# Exploring a nanobody's interface with SirA

The target is the sporulation inhibitor of replication protein SirA from Sporolactobacillus.

Target sequence: MRSYHIYLIKDSISEHYFGKEEKLFRLFKDCRSAQDKHLKEVMYRQVCYISHHLDVRRFGMQLQTACSFMPEYTYEDPIHYLKSRRPYSEAVLELRDRELKMTAQGTSDMEVTFFEVLRKLDGHFLAIDFQRRQCAWLNPIKNADFLQSKVDLISRDSVH

Starting nanobody, numbered sequentially along the chain: QVQLQESGGGLVQAGGSLKLSCTASGLTFSSYAVGWFRQIARKKREFVASISSSDGSTNYLDSVKGRFIISRDDAKNTLYLQMNSLKPEDTAVYYCAANPPDLIFFGEEFFLYWGQGTQVTVSS

The two are predicted to dock like this:
């Protein structure tokens, strides 16, 4: 099972830190893993400064509109599903106030489909794989960079 | 154990100069955004200056621009603040601060690591 945490990064932050995604990854990782209450609170302020709060209702409607024509798509508020049988591919996307959480199984077809929908909605989504310690922008202008970063997310788990 | 230690504070006449230093242990400044804050009396600590590790870009409080120069020496793991043309309103406790990702922030609420502070007193 693959798991992604997806954040909408503010325009100025994404522009400044393009090519420096490791710095953003470290913030999200350290904030998630922090045990000391004071340090976690400080890191969460940093996360809130660099990312957008999501209007889950409005964004959910945009996502439904973008996906509703696909036979693989179903929706059970607040959870969006893409599932195919041949080949087996499944992606589950949950909308939260500051993050999108996606889990995926089988081939990557359905999670890649969600990534393509998301990058059309906004160019500044950052996808994080905490298990593989990787991240990538879903930016449409950087589509070649996204494909390279996705390959890096899959292929770099053996480095560290 | 991250530890930041300021030095170089003291008493100086108006128009004079001081150079503050901050040495770090338990972290490597070259991976961090680092900066100086100051606290006047019991007020909130105000941003003074910062320097980015990635491109060396600097930011300054408007009232100190042209008088204060932030710099870093990564080989010595040390941050500096050259304070020139000092005024009585510069009297404060000066703090070194570091942010583990090299991200630009101006508020004290965004910094993780702090020194103990060094007193700067500017007499008229």
């Amino acid at each position: 099972m693959r798991s992604y945490h997806i954040y909408l990064i503010k325009d100025s932050i994404s522009e400044h830190y393009f090519g420096k995604e490791e710095k953003l990854f470290r913030l999200f990782k350290d904030c998630r893993s922090a045990q000391d209450k004071h340090l976690k609170e400080v890191m969460y302020r940093q996360v809130c400064y660099i990312s957008h709060h999501l209007d889950v209702r409005r964004f959910g409607m945009q996502l439904q509109t973008a996906c509703s024509f696909m036979p693989e798509y179903t929706y059970e508020d607040p959870i969006h599903y893409l599932k195919s049988r041949r080949p087996y591919s499944e992606a589950v996307l949950e909308l939260r106030d500051r993050e999108l959480k996606m889990t995926a199984q089988g081939t990557s077809d359905m999670e890649v489909t969600f990534f393509e929908v998301l990058r059309k909605l906004d160019g500044h989504f950052l996808a994080i794989d905490f298990q593989r310690r990787q991240c990538a922008w879903l930016n449409p202008i950087k589509n070649a960079d996204f494909l390279q970063s996705k390959v890096d997310l899959i292929s770099r788990d053996s480095v560290h | 154990q991250v530890q930041l230690q300021e030095s170089g504070g003291g008493l100086v006449q108006a128009g004079g100069s001081l150079k503050l230093s901050c040495t770090a242990s338990g972290l490597t400044f070259s991976s961090y955004a680092v900066g100086w804050f100051r606290q006047i009396a019991r007020k909130k600590r105000e941003f003074v200056a910062s320097i980015s590790s990635s491109d060396g870009s600097t930011n300054y409080l408007d009232s100190v621009k042209g008088r204060f120069i932030i710099s870093r020496d990564d080989a010595k793991n040390t941050l500096y603040l050259q304070m020139n043309s000092l005024k009585p309103e510069d009297t404060a406790v000066y703090y070194c601060a570091a942010n583990p990702p090299d991200l630009i922030f101006f508020g004290e609420e965004f910094f993780l690591y702090w020194g103990q502070g060094t007193q700067v007193t500017v007499s008229s």

All structures and effects on binding here are computed predictions rather than measurements.

## Step 1: F105->L

Q: In the binder's CDR3 loop, F105 rests against target Q46, Y49 and I50. Would F105->L help or hurt the predicted interaction?

A: Hurt. The variant has no reliable pose, but leucine probably covers this helical patch less fully than a broad ring does. The starting design remains the template, the best design so far, on which each replacement is made.

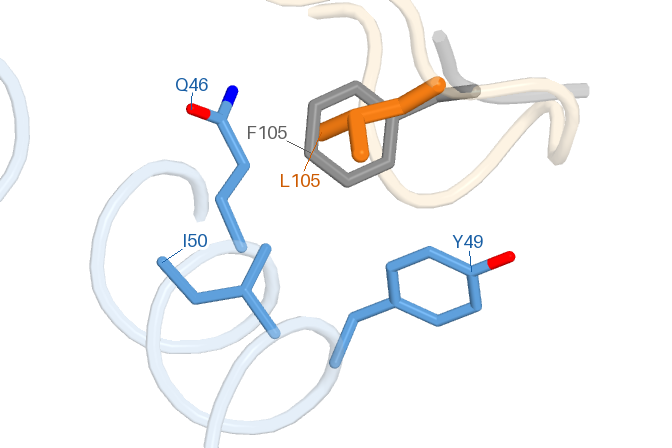
F105->L beside target Q46, Y49 and I50, with the old side chain gray, the new one orange and target residues blue. Each close-up shows one of several predicted models, with close polar atoms joined by dashes; the text counts only contacts that most of the models share.

## Step 2: N99->D

Q: Binder N99, in CDR3, hydrogen-bonds to target Q46. How does predicted affinity change with N99->D?

A: It falls sharply, and the binder's placement becomes uncertain. Aspartate has a similar shape but trades a hydrogen-bond donor for a negative charge, which may suit Q46 poorly. The template keeps N99.

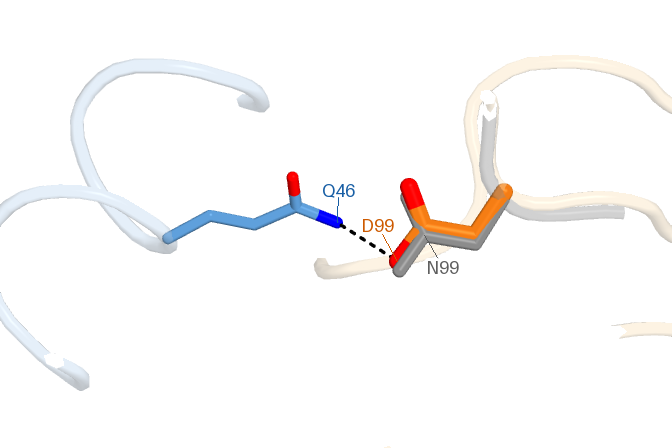
N99->D beside target Q46.

## Step 3: E109->Y

Q: Binder E109, in CDR3, lies against target R45. Is E109->Y predicted to be harmful or helpful?

A: Very harmful, apparently. No trustworthy pose emerges, though removing a negative charge beside arginine and adding a bulky ring are both plausible causes. E109 stays.

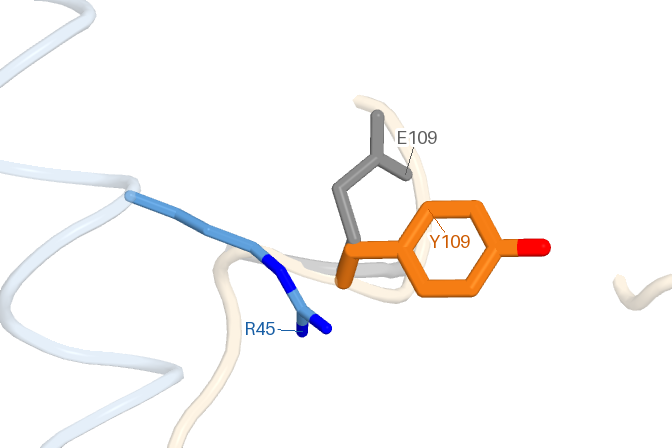
E109->Y near target R45, with the variant laid onto the template's pose.

## Step 4: L103->W

Q: Binder L103, in CDR3, nestles among target Y17, L24 and L27. Would L103->W help or hurt the modelled interaction?

A: Hurt, badly. The new contacts cannot be assigned, but tryptophan may be too large for this hydrophobic recess. The template is unchanged.

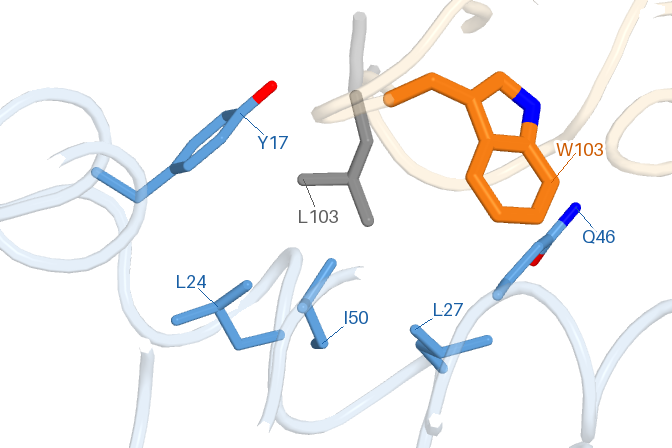
L103->W overlaid on the template's pose, among target Y17, L24, L27, Q46 and I50.

## Step 5: P101->F/L103->I

Q: In CDR3, binder P101 grazes target K23, R26, L27 and Q46, while binder L103 meets target Y17, L24 and L27. What does P101->F/L103->I do to predicted affinity?

A: It falls, and the pose is unclear. A ring at 101 could crowd the site, or isoleucine's branching could spoil the fit at 103; the two effects cannot be separated. Neither replacement is kept.

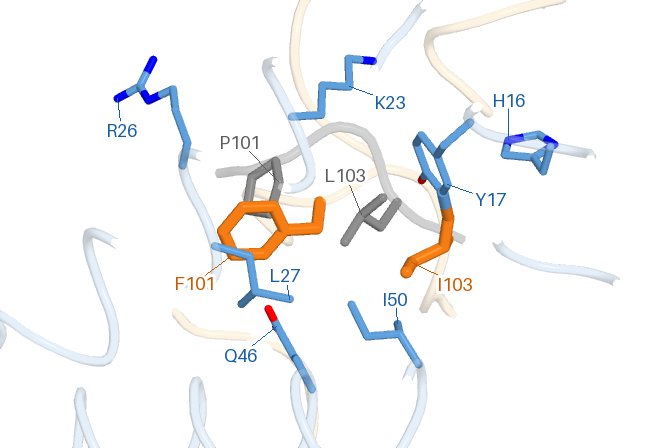
P101->F/L103->I with target residues including Y17, K23, R26, L27 and Q46.

## Step 6: V34->M/F106->P

Q: Binder V34 in CDR1 and F106 in CDR3 have no consistent contact with the target. Is V34->M/F106->P harmful or helpful to predicted binding?

A: Helpful, apparently. Binder P106 now leans on target Y49, while M34 still finds no lasting partner. Proline may steady the loop, and methionine may adjust the nanobody's internal packing, but neither can be credited alone. Both enter the template.

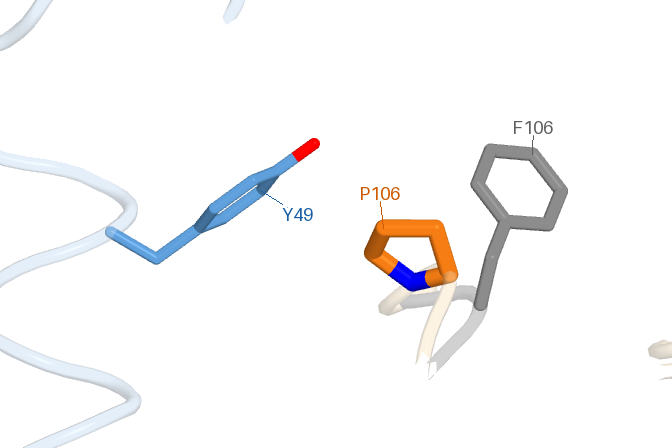
F106->P beside target Y49.

## Step 7: P100->G/F111->L

Q: In CDR3, binder P100 brushes target M43, and binder F111 brushes target V42. Would P100->G/F111->L help or hurt the predicted interaction?

A: Hurt, severely, leaving no dependable pose. Such light contacts do not explain the loss. Flexible glycine or the missing ring may deprive the loop of support, so direct contact need not reflect a residue's importance. The template stands.

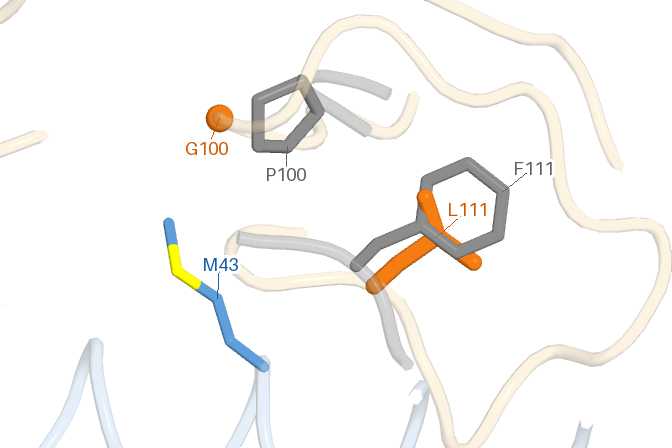
P100->G/F111->L with target M43.

## Step 8: L112->Y

Q: Binder L112, near the end of CDR3, touches target L39 and V42. How does predicted affinity respond to L112->Y?

A: It rises. Y112 keeps both contacts, reaches target H38 and hydrogen-bonds to target D36. In this template, tyrosine seems to suit a hydrophobic patch with a polar rim, offering a ring to one and a hydroxyl to the other. Y112 is carried forward.

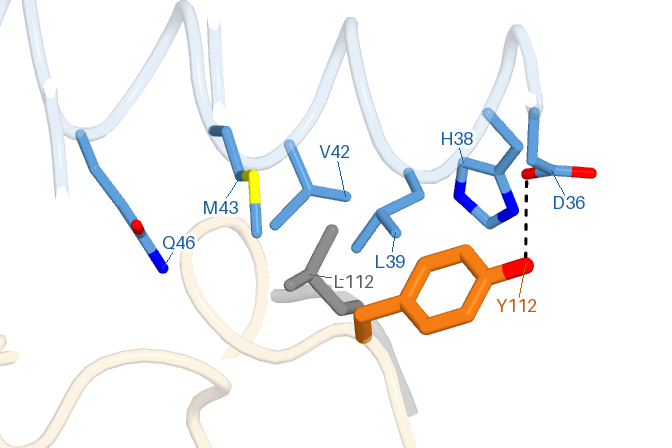
L112->Y with target residues including D36, H38, L39 and V42.

## Step 9: F105->V/P106->V

Q: Binder F105 covers target Q46, Y49 and I50, and binder P106 also meets Y49. Is F105->V/P106->V expected to be harmful or helpful?

A: Strongly harmful, apparently. V105 still touches target Y49 and makes a backbone hydrogen bond with Q46, but loses I50, and V106 has no stable contact.

The binder also shifts. Its P100, P101 and I104 gain packing, but it loses hydrogen bonds from S54 to target K23 and from N99 to target Q46, plus a salt bridge from D55 to target K20. As step 1 suggests, the ring at 105 may be an anchor. Both replacements are dropped.

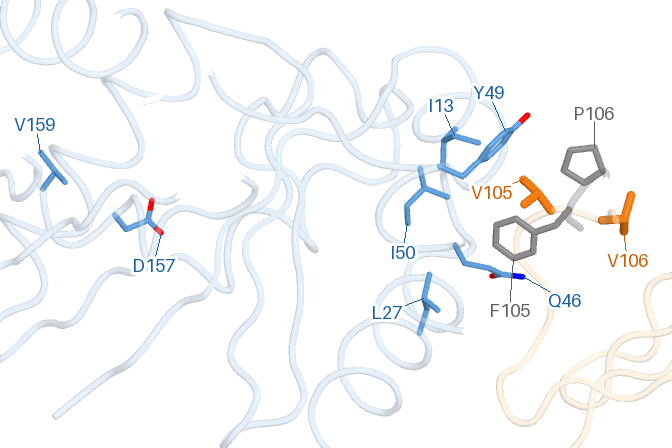
F105->V/P106->V with target residues including Q46, Y49 and I50.

## Step 10: P101->M

Q: In the current template, binder P101 sits against target L27 and Q46. Would P101->M help or hurt the computed interaction?

A: Help. M101 retains those partners and adds target D30 and M43. Binder S52 gains a hydrogen bond to target K23, and binder P100 settles onto target L39 and V42. The benefit could come from methionine's flexible reach or from a loop freed of one proline. M101 joins the template.

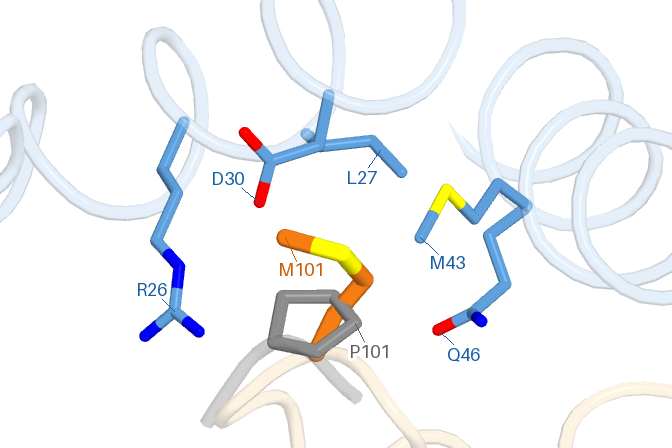
P101->M among target R26, L27, D30, M43 and Q46.

## Step 11: F110->Y

Q: Binder F110, in CDR3, presses against target R45, Q46 and Y49 and has a backbone hydrogen bond with Q46. What happens to predicted affinity with F110->Y?

A: It falls steeply. Y110 keeps all those contacts, so they do not explain the result. Elsewhere, binder P100 loses its packing with target L39, V42 and M43, so accommodating the hydroxyl may displace another part of the loop. F110 stays.

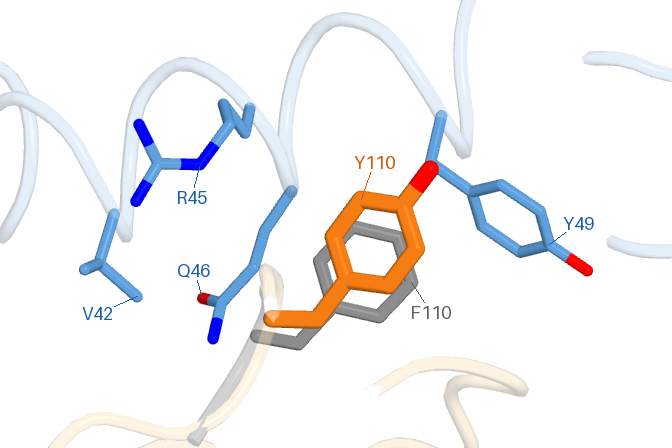
F110->Y beside target V42, R45, Q46 and Y49.

## Step 12: L103->W

Q: Binder L103 now contacts target Y17, K23 and L27. On this template, is L103->W predicted to be harmful or helpful?

A: Very harmful, apparently, as in step 4. Again the binder cannot be placed reliably, which suggests that the intervening replacements have made no room for tryptophan. L103 remains.

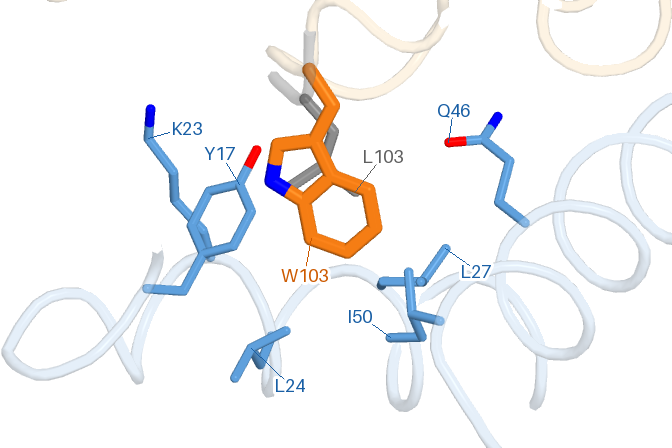
L103->W with target residues including Y17, K23, L24 and L27.

## Step 13: L103->Y

Q: With binder L103 against the same target Y17, K23 and L27, would L103->Y help or hurt the predicted interaction?

A: Hurt, by a wide margin, and no convincing pose results. Tyrosine and tryptophan both fare poorly, so this recess probably prefers a compact aliphatic side chain to a large, rigid ring. The template keeps leucine.

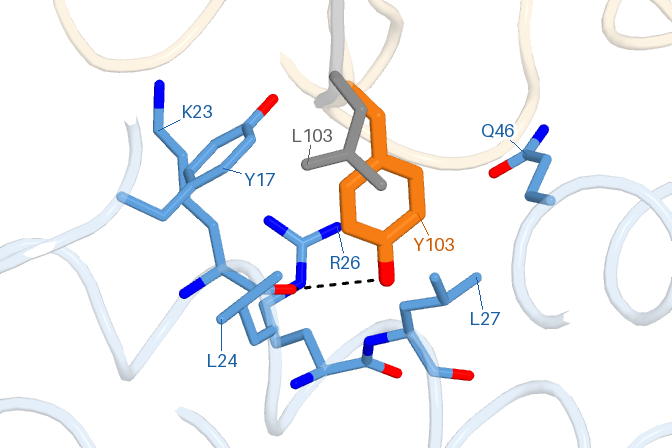
L103->Y with target residues including Y17, K23, L24 and L27.

## Step 14: P106->L/F110->M

Q: Binder P106 now only skims target Y49, while binder F110 engages target R45, Q46 and Y49. How does P106->L/F110->M change predicted affinity?

A: It drops greatly, and the new contacts are uncertain. Methionine may be a poor substitute for a flat ring, or removing proline may loosen the loop. The pair does not reveal which, and neither is adopted.

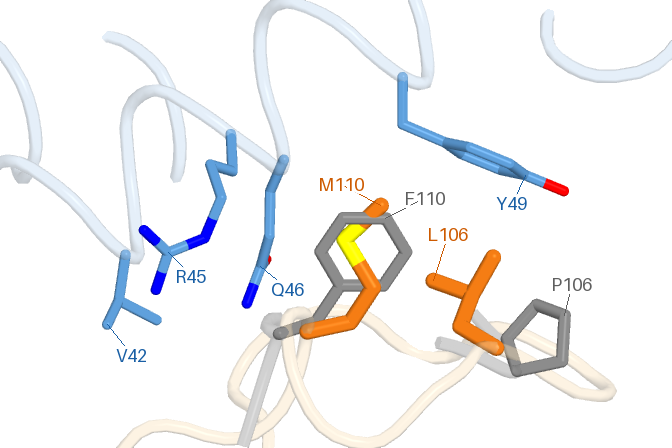
P106->L/F110->M beside target V42, R45, Q46 and Y49.

## Step 15: I104->S

Q: Binder I104, in CDR3, makes only glancing contact with target H16 and Y17. Is I104->S harmful or helpful to modelled binding?

A: Neither, apparently. S104 still grazes Y17, and the salt bridge from binder D102 to target K23 disappears without a clear net cost. The side chain at 104 probably contributes little. The template retains I104.

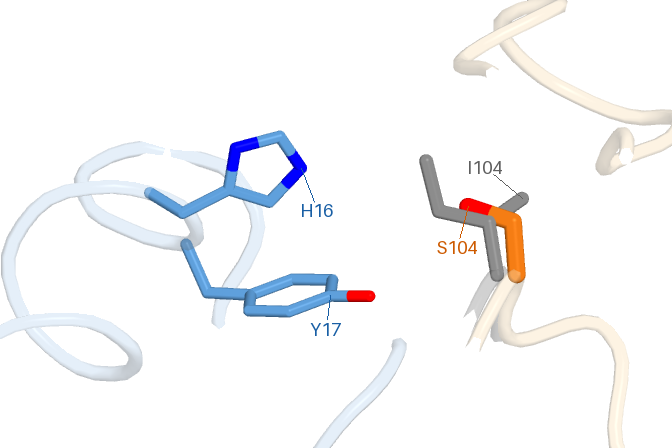
I104->S beside target H16 and Y17.

## Step 16: M101->S/P106->F

Q: Binder M101 touches target L27, D30, M43 and Q46, while binder P106 just reaches target Y49. Would M101->S/P106->F help or hurt the predicted interaction?

A: Help. S101 keeps L27 and hydrogen-bonds to Q46, while the restored F106 has no persistent contact. Binder S31 and P100 gain backbone hydrogen bonds with target R26, and binder D102 packs against target K23. Binder S54 loses its hydrogen bond to target K23, and binder D55 its salt bridge to target K20.

A small polar residue may let the loop settle toward R26, although the replacement at 106 could also contribute. Both pass into the template.

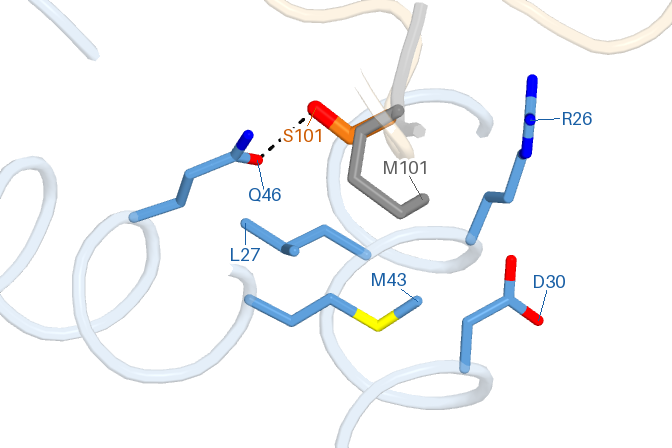
M101->S among target R26, L27, D30, M43 and Q46.

## Step 17: I104->L/Y112->L

Q: Binder I104 now rests on target H16 and has a backbone hydrogen bond with target Y17. Binder Y112 bonds to target D36 and covers H38, L39 and V42. What does I104->L/Y112->L do to predicted affinity?

A: It holds roughly steady. L104 keeps the backbone bond, and L112 keeps the packing but loses the bond to D36. Binder D55 regains its salt bridge with target K20, while binder L103 loses target L27. Tyrosine's advantage in step 8 may depend on context, or other changes may offset its loss. The template is unchanged.

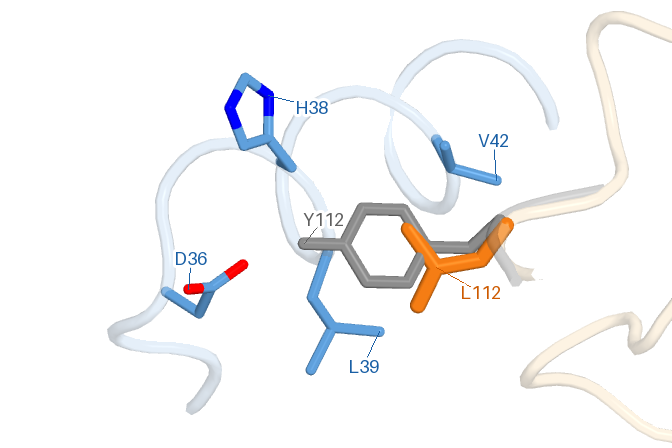
Y112->L beside target D36, H38, L39 and V42.

## Step 18: F105->N/F110->S

Q: Binder F105 and F110 both contact target Q46 and Y49, with the former also on I50 and the latter on R45. Is F105->N/F110->S predicted to be harmful or helpful?

A: Decidedly harmful, apparently, with no credible pose. Small polar side chains probably cannot replace the surface that the two rings lay along this helix. Neither replacement is kept.

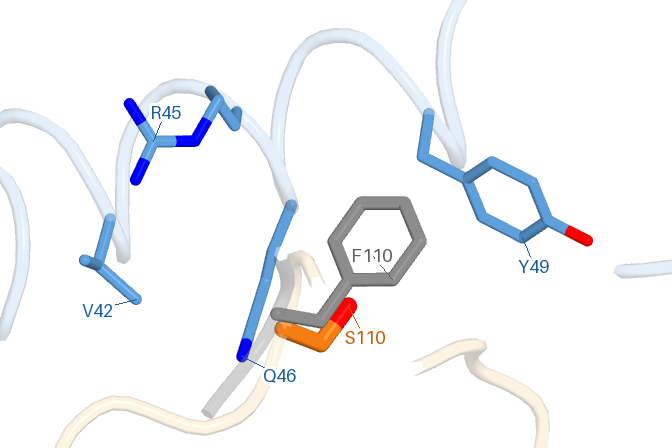
F110->S beside target V42, R45, Q46 and Y49.

## What SirA wants from a binder

The best design carries V34->M/P101->S/L112->Y. It is predicted to bind far better than the start, with a confidently modelled interface.

Final sequence: QVQLQESGGGLVQAGGSLKLSCTASGLTFSSYAMGWFRQIARKKREFVASISSSDGSTNYLDSVKGRFIISRDDAKNTLYLQMNSLKPEDTAVYYCAANPSDLIFFGEEFFYYWGQGTQVTVSS

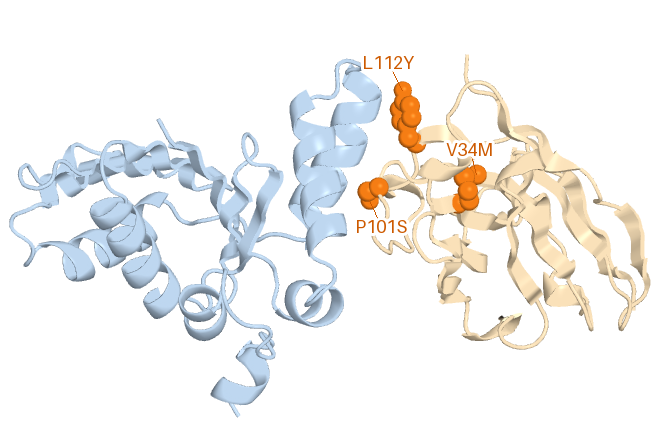
The final complex, with the target pale blue, the binder pale orange and side chains that differ from the start as orange spheres.

The predictions favor a CDR3 that fits hydrophobic side chains closely against SirA's helices. Binder L103 suits the recess around target Y17, L24 and L27, while binder F105 and F110 cover the stretch from target R45 to I50. Binder P100 and Y112 cover target L39 and V42, with tyrosine also reaching target D36, although leucine at 112 does about as well when paired with L104.

Polar partners surround this core. Binder N99 and S101 hydrogen-bond to target Q46, binder D55 and D102 pair with target K23, binder E109 lies against target R45, and the binder's backbone engages target R26. Binder position 104 bonds through its backbone and appears tolerant. Position 101 accepts methionine, or serine alongside F106, and M34's own contribution is unresolved.

The predictions disfavor large aromatics at binder position 103, smaller side chains at 105, aspartate at 99, tyrosine at 109, even an added hydroxyl at 110, and the pair P100->G/F111->L.